Designing a minibinder against cytidylate kinase

A tyrosine on one helix of the target, cytidylate kinase, joins a phenylalanine, a leucine and a valine in a hydrophobic patch bordered by charged side chains. A three-helix minibinder of 67 residues lies across this site.

Target sequence: MKNVICISGQPACGTSTAAKIVAEKLGLEYFSPGQYFKKHSSGKETESAIAVWKTEKGSSSKFHNDIDRLQSDVAEKGSVVIDGKLSIRMVKNADLKVWLKANIHKRAKRVAKRDSINPESALAKLKEKEDLERKNWKKIYGFDYFEQEKEADLVVDNTELSSEETAQKILEFWENKAERI

Starting binder sequence: NLYALAQQPGTPEQKKQYRKLFGMEFLKYMSEEANKRIDKIKDPKEKEKARANHKKFIKDFEEQIKQ

Computed backbone of the complex, before any changes:
């Protein structure tokens, strides 16, 4: 076992926060391929996720294939938590695959707090982001990325959980899995 | 982006150069992100474990970019 954990989920499920806590508690590396490419691909890393999807580059299969290759290259080293929306499907050597989900209105409240916007705007922004991601990745890869729920070893509905509580459920599952091996 | 340049066709010398440049950029990024995470760890034993795992990750990656 190379200690490779993939954490993916619906938008605004606290995936990054939970993944960082898991990496911290297990002493693993943390890697987000999307954050890496966002920082290093244009020199201006201030664009919203929605704005990136509306560009030709952000919707191109080449850009997304580069994301897939890099996260797989990193996972081959082991001892890493991969935080990517397609990581469950794309990382072949994951020892644990986790899918996070929550009620859309709860996710919208998280967006409103994070981005300091009103709840109605947050809900609309979240629906637009979700629709764009599902449509565009369906076009590029031929599947709905929410289908990764069926491929996960652990599904956590964190509607009523904090990011710390979400991470704790992942840690408990991981420790029980490691004891059985 | 340097990762994409390292993946495209080119002479062996061009591929080696872009792979080295990407490796330097990636290791700097990973170290900066790891230091932020590790600096927040309060338990000294957990902190040292995270440092050791990070050092091993960096060493293994550095060995690959030297090829």
């Amino acid at each position: 076992m190379k200690n490779v954990i993939c954490i993916s989920g619906q938008p605004a499920c606290g995936t990054s926060t939970a993944a960082k806590i898991v990496a911290e508690k297990l002493g693993l590396e943390y890697f987000s391929p999307g954050q890496y490419f966002k920082k290093h691909s244009s020199g201006k890393e201030t664009e919203s996720a929605i704005a990136v999807w509306k560009t030709e580059k952000g919707s191109s299969s080449k850009f997304h294939n580069d994301i897939d290759r890099l996260q797989s290259d990193v996972a081959e080293k082991g001892s890493v938590v991969i935080d990517g929306k397609l990581s469950i499907r794309m990382v072949k050597n994951a020892d644990l695959k986790v899918w996070l989900k929550a009620n859309i209105h709860k996710r919208a409240k998280r967006v409103a707090k994070r981005d300091s916007i009103n709840p109605e705007s947050a809900l609309a922004k979240l629906k637009e982001k979700e629709d764009l991601e599902r449509k565009n990745w369906k076009k590029i890869y031929g599947f709905d990325y929410f289908e990764q729920e069926k491929e996960a070893d652990l599904v956590v509905d964190n509607t009523e959980l904090s990011s710390e509580e979400t991470a704790q459920k992942i840690l408990e599952f991981w420790e029980n899995k490691a004891e059985r091996i | 982006n340097l990762y994409a340049l390292a993946q495209q066709p080119g002479t062996p010398e061009q591929k080696k150069q872009y792979r080295k440049l990407f490796g330097m950029e990636f290791l700097k990024y990973m170290s900066e992100e790891a230091n932020k995470r590790i600096d927040k760890i309060k338990d000294p034993k957990e902190k040292e474990k995270a440092r050791a795992n990070h050092k091993k990750f960096i060493k293994d990656f550095e060995e690959q970019i030297k090829q």

However plausible they seem, the structures and binding effects described here are computed, not measured. Each round makes one or two substitutions in the incumbent, the best binder so far.

1. What does H54R do in the binder's third helix? Computed binding goes down, and the starting design stays. Binder H54 rests against target E29 and hydrogen-bonds to it, whereas the variant cannot be placed reliably. Arginine has a suitable charge for glutamate, but may be too long for this spot.

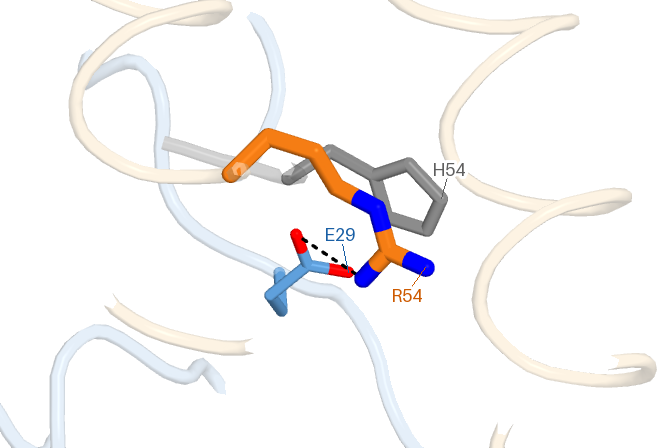
H54R beside target E29, with the old side chain in gray, the new one in orange and target residues in blue. Throughout, dashed lines are the polar contacts of just the one model drawn; the text counts only contacts that most of the models share.

2. How does the binder fare with E25Y in helix 2 and Q64F in helix 3? It ranks worse, so neither is kept. Binder E25 hydrogen-bonds to target Y36, and binder Q64 to target K77. Aromatic rings may suit these polar contacts poorly, but the new pose is uncertain and neither substitution is tested alone.

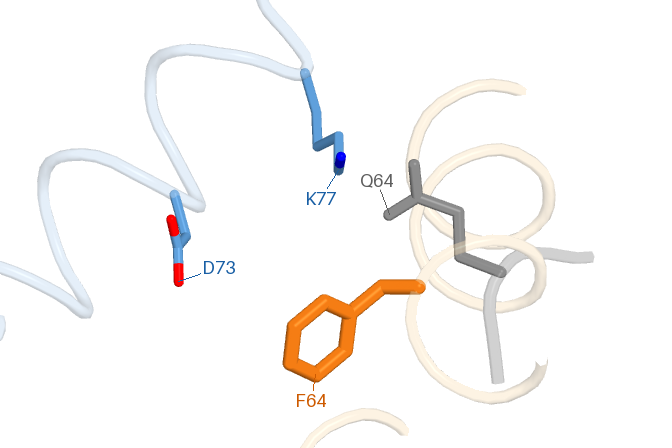
Q64F with target D73 and K77.

3. Does K56R, exchanging one positive residue for another in helix 3, matter? Computed binding goes up, and the variant becomes the incumbent. The lysine has no lasting contact, while arginine hydrogen-bonds to the backbone of target K77 and G78, probably helped by its longer reach and additional donors. Elsewhere, binder R37 settles against target Y30, and binder E46 gains a salt bridge to target K25 while nearing the like-charged target E24.

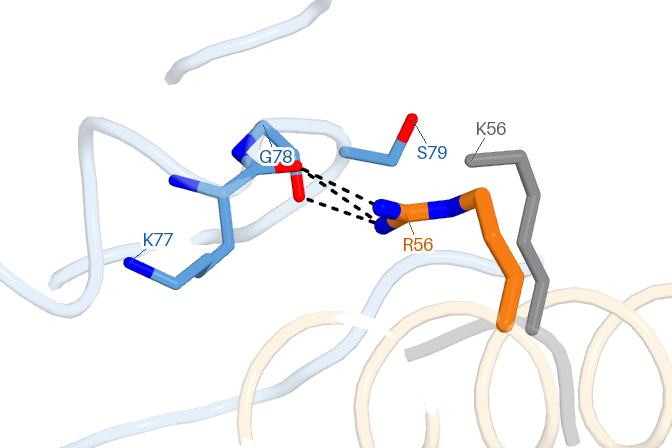
K56R with target K77, G78 and S79.

4. What follows from Q7E in helix 1 together with F61V in helix 3? The design ranks far worse and is dropped. Binder position 7 goes from glancing contacts to no steady ones. Binder V61 still meets target V74 and K77, but the pose shifts, parting binder F22 from target L70 and binder F26 from target V74. The large ring may brace the interface, though Q7E could share the blame.

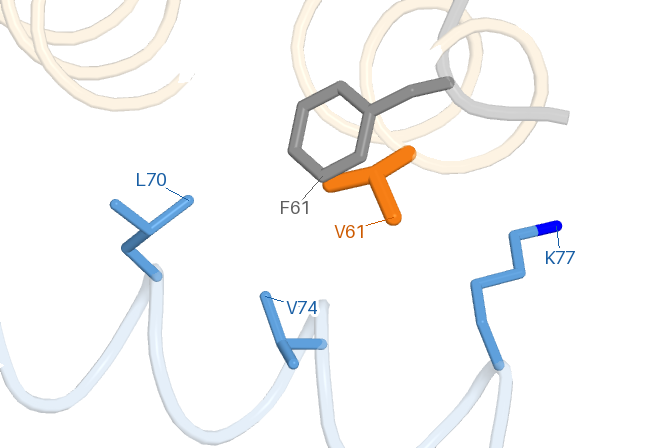
F61V with target L70, V74 and K77.

5. What happens when helix 2 takes K15E and Y29W? The pair ranks better, and both are carried forward. Binder W29 keeps the tyrosine's contacts with target Y36 and K39, and trades target H40 for F31 and Q35. Binder E15 only grazes target K62, but binder Y18 and F22 gain contacts with target D66. The broader ring plausibly covers more of the patch, although the two effects cannot be separated.

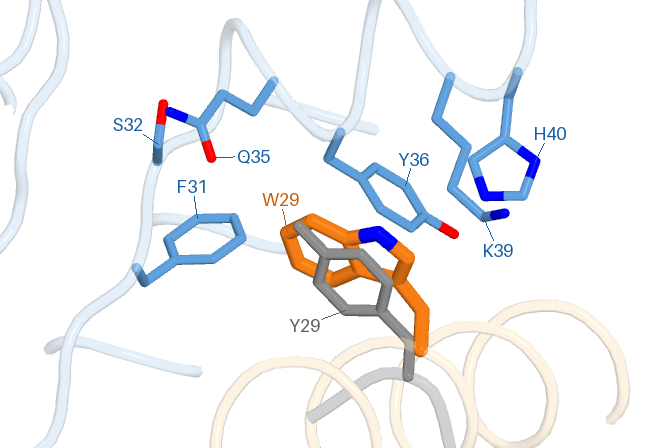
Y29W among target F31, Q35, Y36, K39 and H40.

6. Where do E25Q in helix 2 and K49N in helix 3 leave the design? It ranks about the same, and the incumbent holds. Binder Q25 turns a faint contact with target H40 into a hydrogen bond, while the shorter N49 loses the lysine's bond to the backbone of target L26. Gain and loss may cancel, or both may be minor.

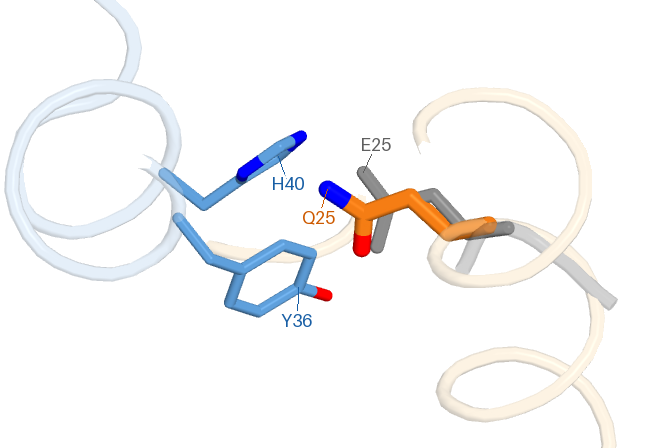
E25Q with target Y36 and H40.

7. What is the effect of M30G in helix 2? Computed binding goes down sharply, and methionine stays. Binder M30 lies against E29 and F31 on a target strand, and with glycine no dependable pose emerges. Glycine removes the side chain and tends to loosen helices, and either could explain the drop.

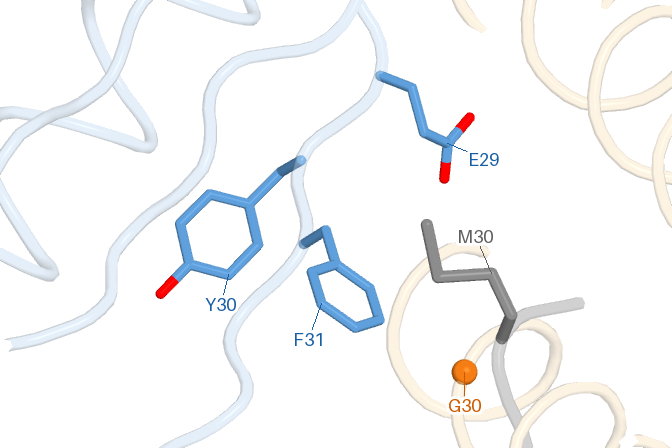
M30G opposite target E29, Y30 and F31.

8. How do I41K, in a loop, and E46H, in helix 3, perform together? They rank far worse and are discarded. In the incumbent, I41 leans on target E24 and E46 forms a salt bridge with target K25. The variant's placement is too uncertain to show which substitution does the harm.

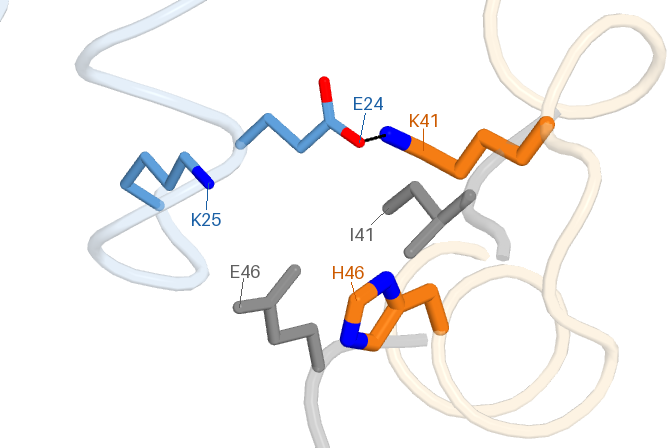
E46H and I41K with target E24 and K25.

9. What comes of combining F26Y in helix 2 with R56E in helix 3? Computed binding goes far down, leaving the incumbent in place. Binder F26 nestles among target F31, Y36, L70 and V74, where a hydroxyl may be costly to bury. Glutamate cannot donate the hydrogen bonds that binder R56 makes to the target backbone. Both are plausible causes, but there is no trustworthy pose to check.

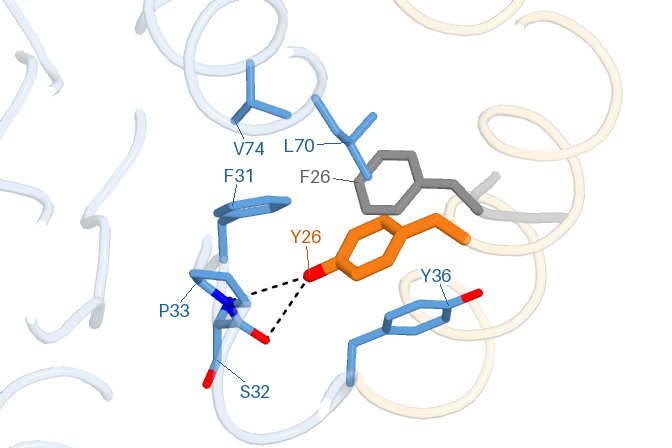
F26Y among target F31, Y36, L70 and V74.

10. Do Y18H in helix 2 and E46Y in helix 3 move the ranking? It stays about level, and neither is adopted. Binder H18 preserves the hydrogen bond to target D66. Binder Y46 still touches target K25, giving up both the salt bridge and the like-charge approach to target E24, which may be an even trade.

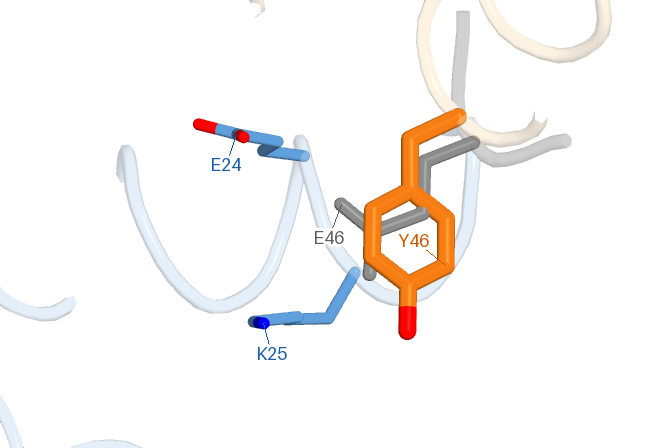
E46Y with target E24 and K25.

11. What if the loop substitution I41K is paired with A6Q in helix 1? This variant ranks far worse and is set aside. Binder Q6 finds no steady partner. Binder K41 forms a salt bridge with target E24, but binder M30 leaves the target strand and binder R37 loses its salt bridge to target E29. Two poor rounds now share I41K, which casts suspicion on it without isolating it.

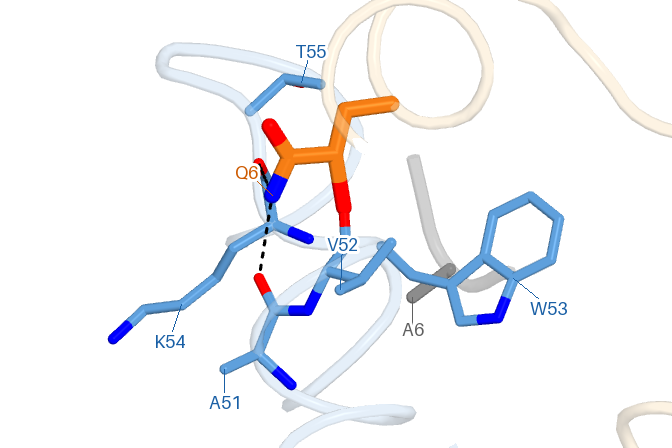
A6Q, with the old binder laid onto the new pose and target A51 through T55 drawn.

12. How does helix 2 respond to F22P? Computed binding falls steeply, so phenylalanine remains. Binder F22 sits against target Y36, D66 and L70, and the proline variant has no convincing placement. Proline removes the ring and a backbone hydrogen-bond donor, so it probably disturbs both packing and helix.

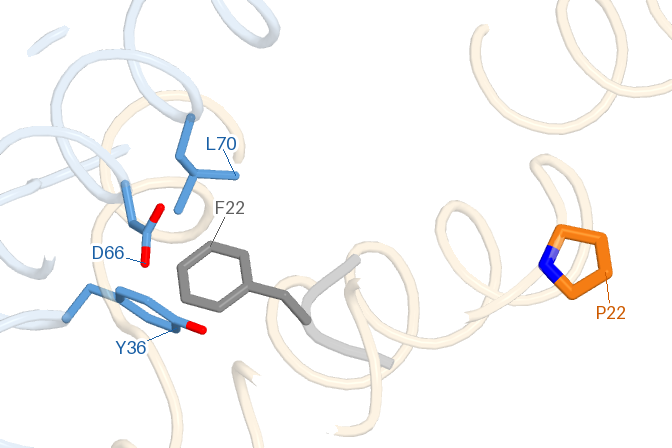
F22P, with the variant laid onto the earlier design's pose, beside target Y36, D66 and L70.

13. What does A34K, farther along helix 2, bring? It ranks far worse and is not retained. Binder A34 just brushes target E29, so a lysine might seem placed for a salt bridge, yet no reliable pose results. There may be too little room for a long side chain, though the contacts do not establish this.

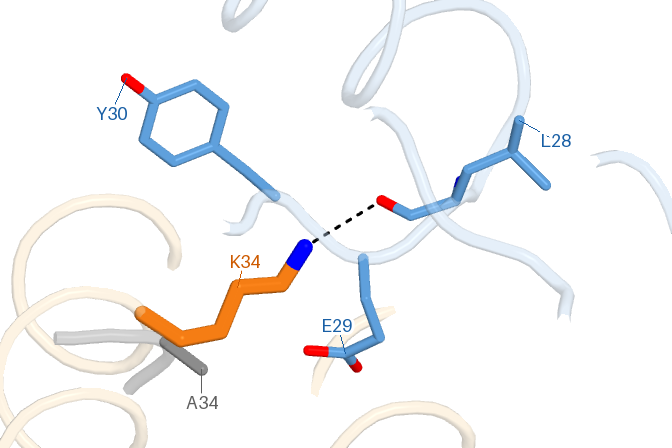
A34K with target L28, E29 and Y30.

14. How does R56N in helix 3 compare with the incumbent? Computed binding goes down by a wide margin, and arginine is kept. The hydrogen bonds to the backbone of target K77 and G78 vanish, with nothing lasting in their place. Asparagine can donate such bonds but is presumably too short, and the earlier lysine suggests that charge alone is also insufficient.

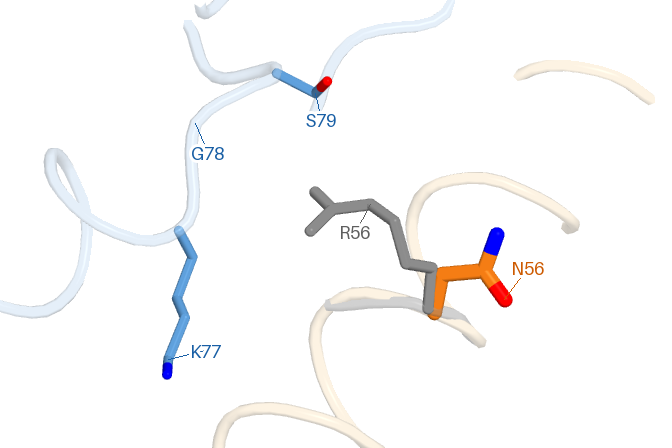
R56N with target K77, G78 and S79.

15. Does K49R in helix 3 make a difference? Computed binding is essentially unchanged, and lysine stays. The hydrogen bond moves from the backbone of target L26 to that of target K25, while contact with target G27 persists. One backbone bond seems about as useful as the other.

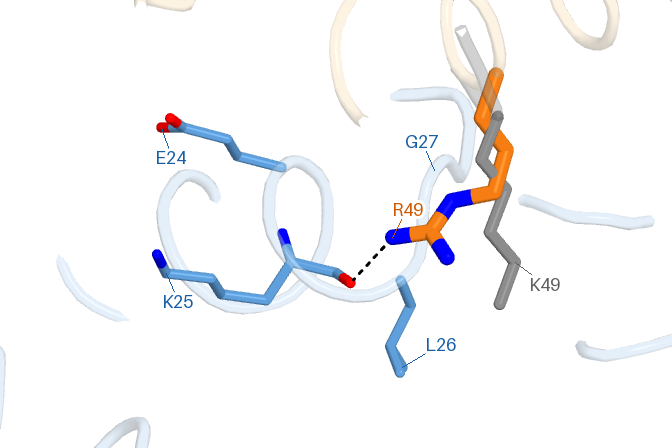
K49R with target E24, K25, L26 and G27.

16. What results from A6Y in helix 1? The variant roughly ties with the incumbent and is not taken up. Where alanine only skims target K62, tyrosine lies against target K62 and F63 and hydrogen-bonds to the latter's backbone. The contacts do not explain why this brings no gain.

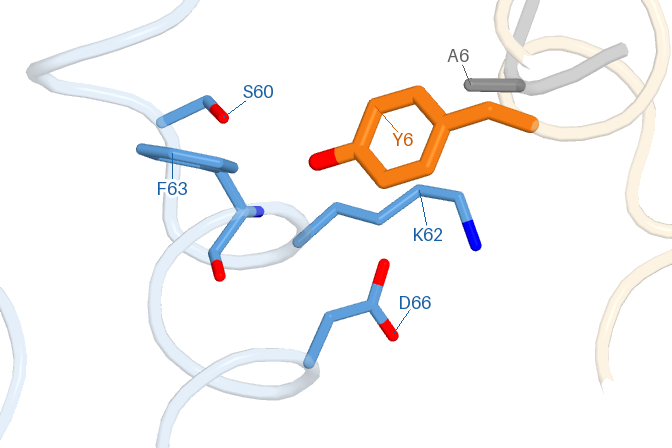
A6Y with target S60, K62, F63 and D66.

17. How does the design fare with M30Q in helix 2? Computed binding goes up, making this the incumbent. Methionine's packing against target E29 and F31 gives way to hydrogen bonds with target E29 and the backbone of target Y30. Binder R37 exchanges its salt bridge to target E29 for a bond to the backbone of target L28. Taken with M30G, this suggests that the position needs a side chain reaching the strand, preferably one that pairs with its polar groups.

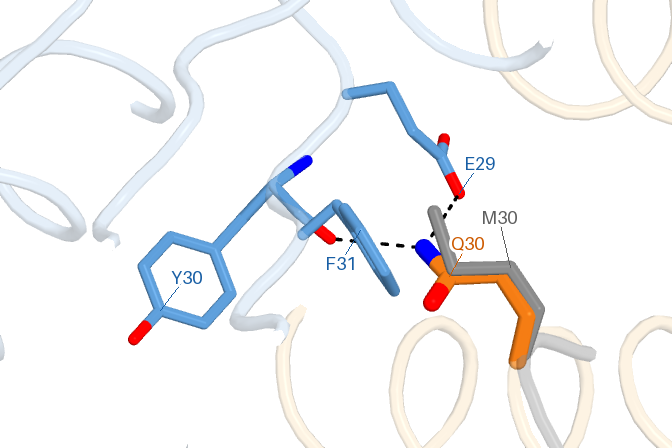
M30Q opposite target E29, Y30 and F31.

The best design overall carries K15E, Y29W, M30Q and K56R. It ranks far better than the start, and its interface is predicted with confidence.

Final binder sequence: NLYALAQQPGTPEQEKQYRKLFGMEFLKWQSEEANKRIDKIKDPKEKEKARANHKRFIKDFEEQIKQ

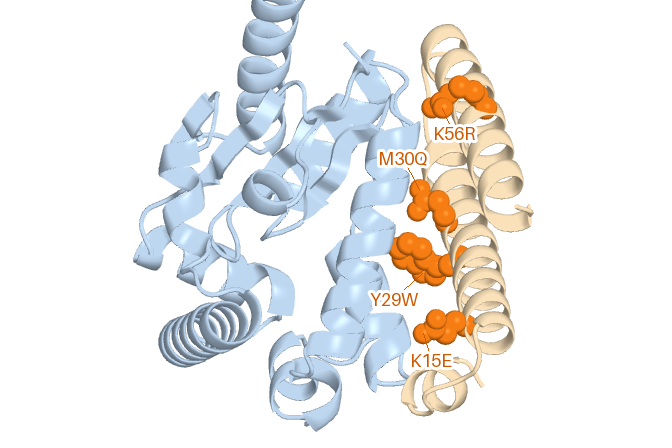
The whole final complex, with the target in pale blue, the binder in pale orange and side chains that differ from the start as orange spheres.

Against this target, the predictions favor aromatic side chains over the patch formed by target F31, Y36, L70 and V74. Binder F22, F26, W29, F57 and F61 supply them, although positions 26, 29 and 61 are varied only in pairs and 57 is never varied.

Around that core, the predictions favor hydrogen bonding by side chains of suitable reach: binder Q30 and H54 toward the strand bearing target E29, and binder R56 toward the backbone of target K77 and G78. Binder positions 6, 18, 25, 46 and 49 each tolerate at least one alternative.

The predictions disfavor proline at binder position 22, glycine at 30, lysine at 34 and probably at 41, arginine at 54 and a short side chain at 56. A nearby target glutamate is not, by itself, a reason to add a positive charge.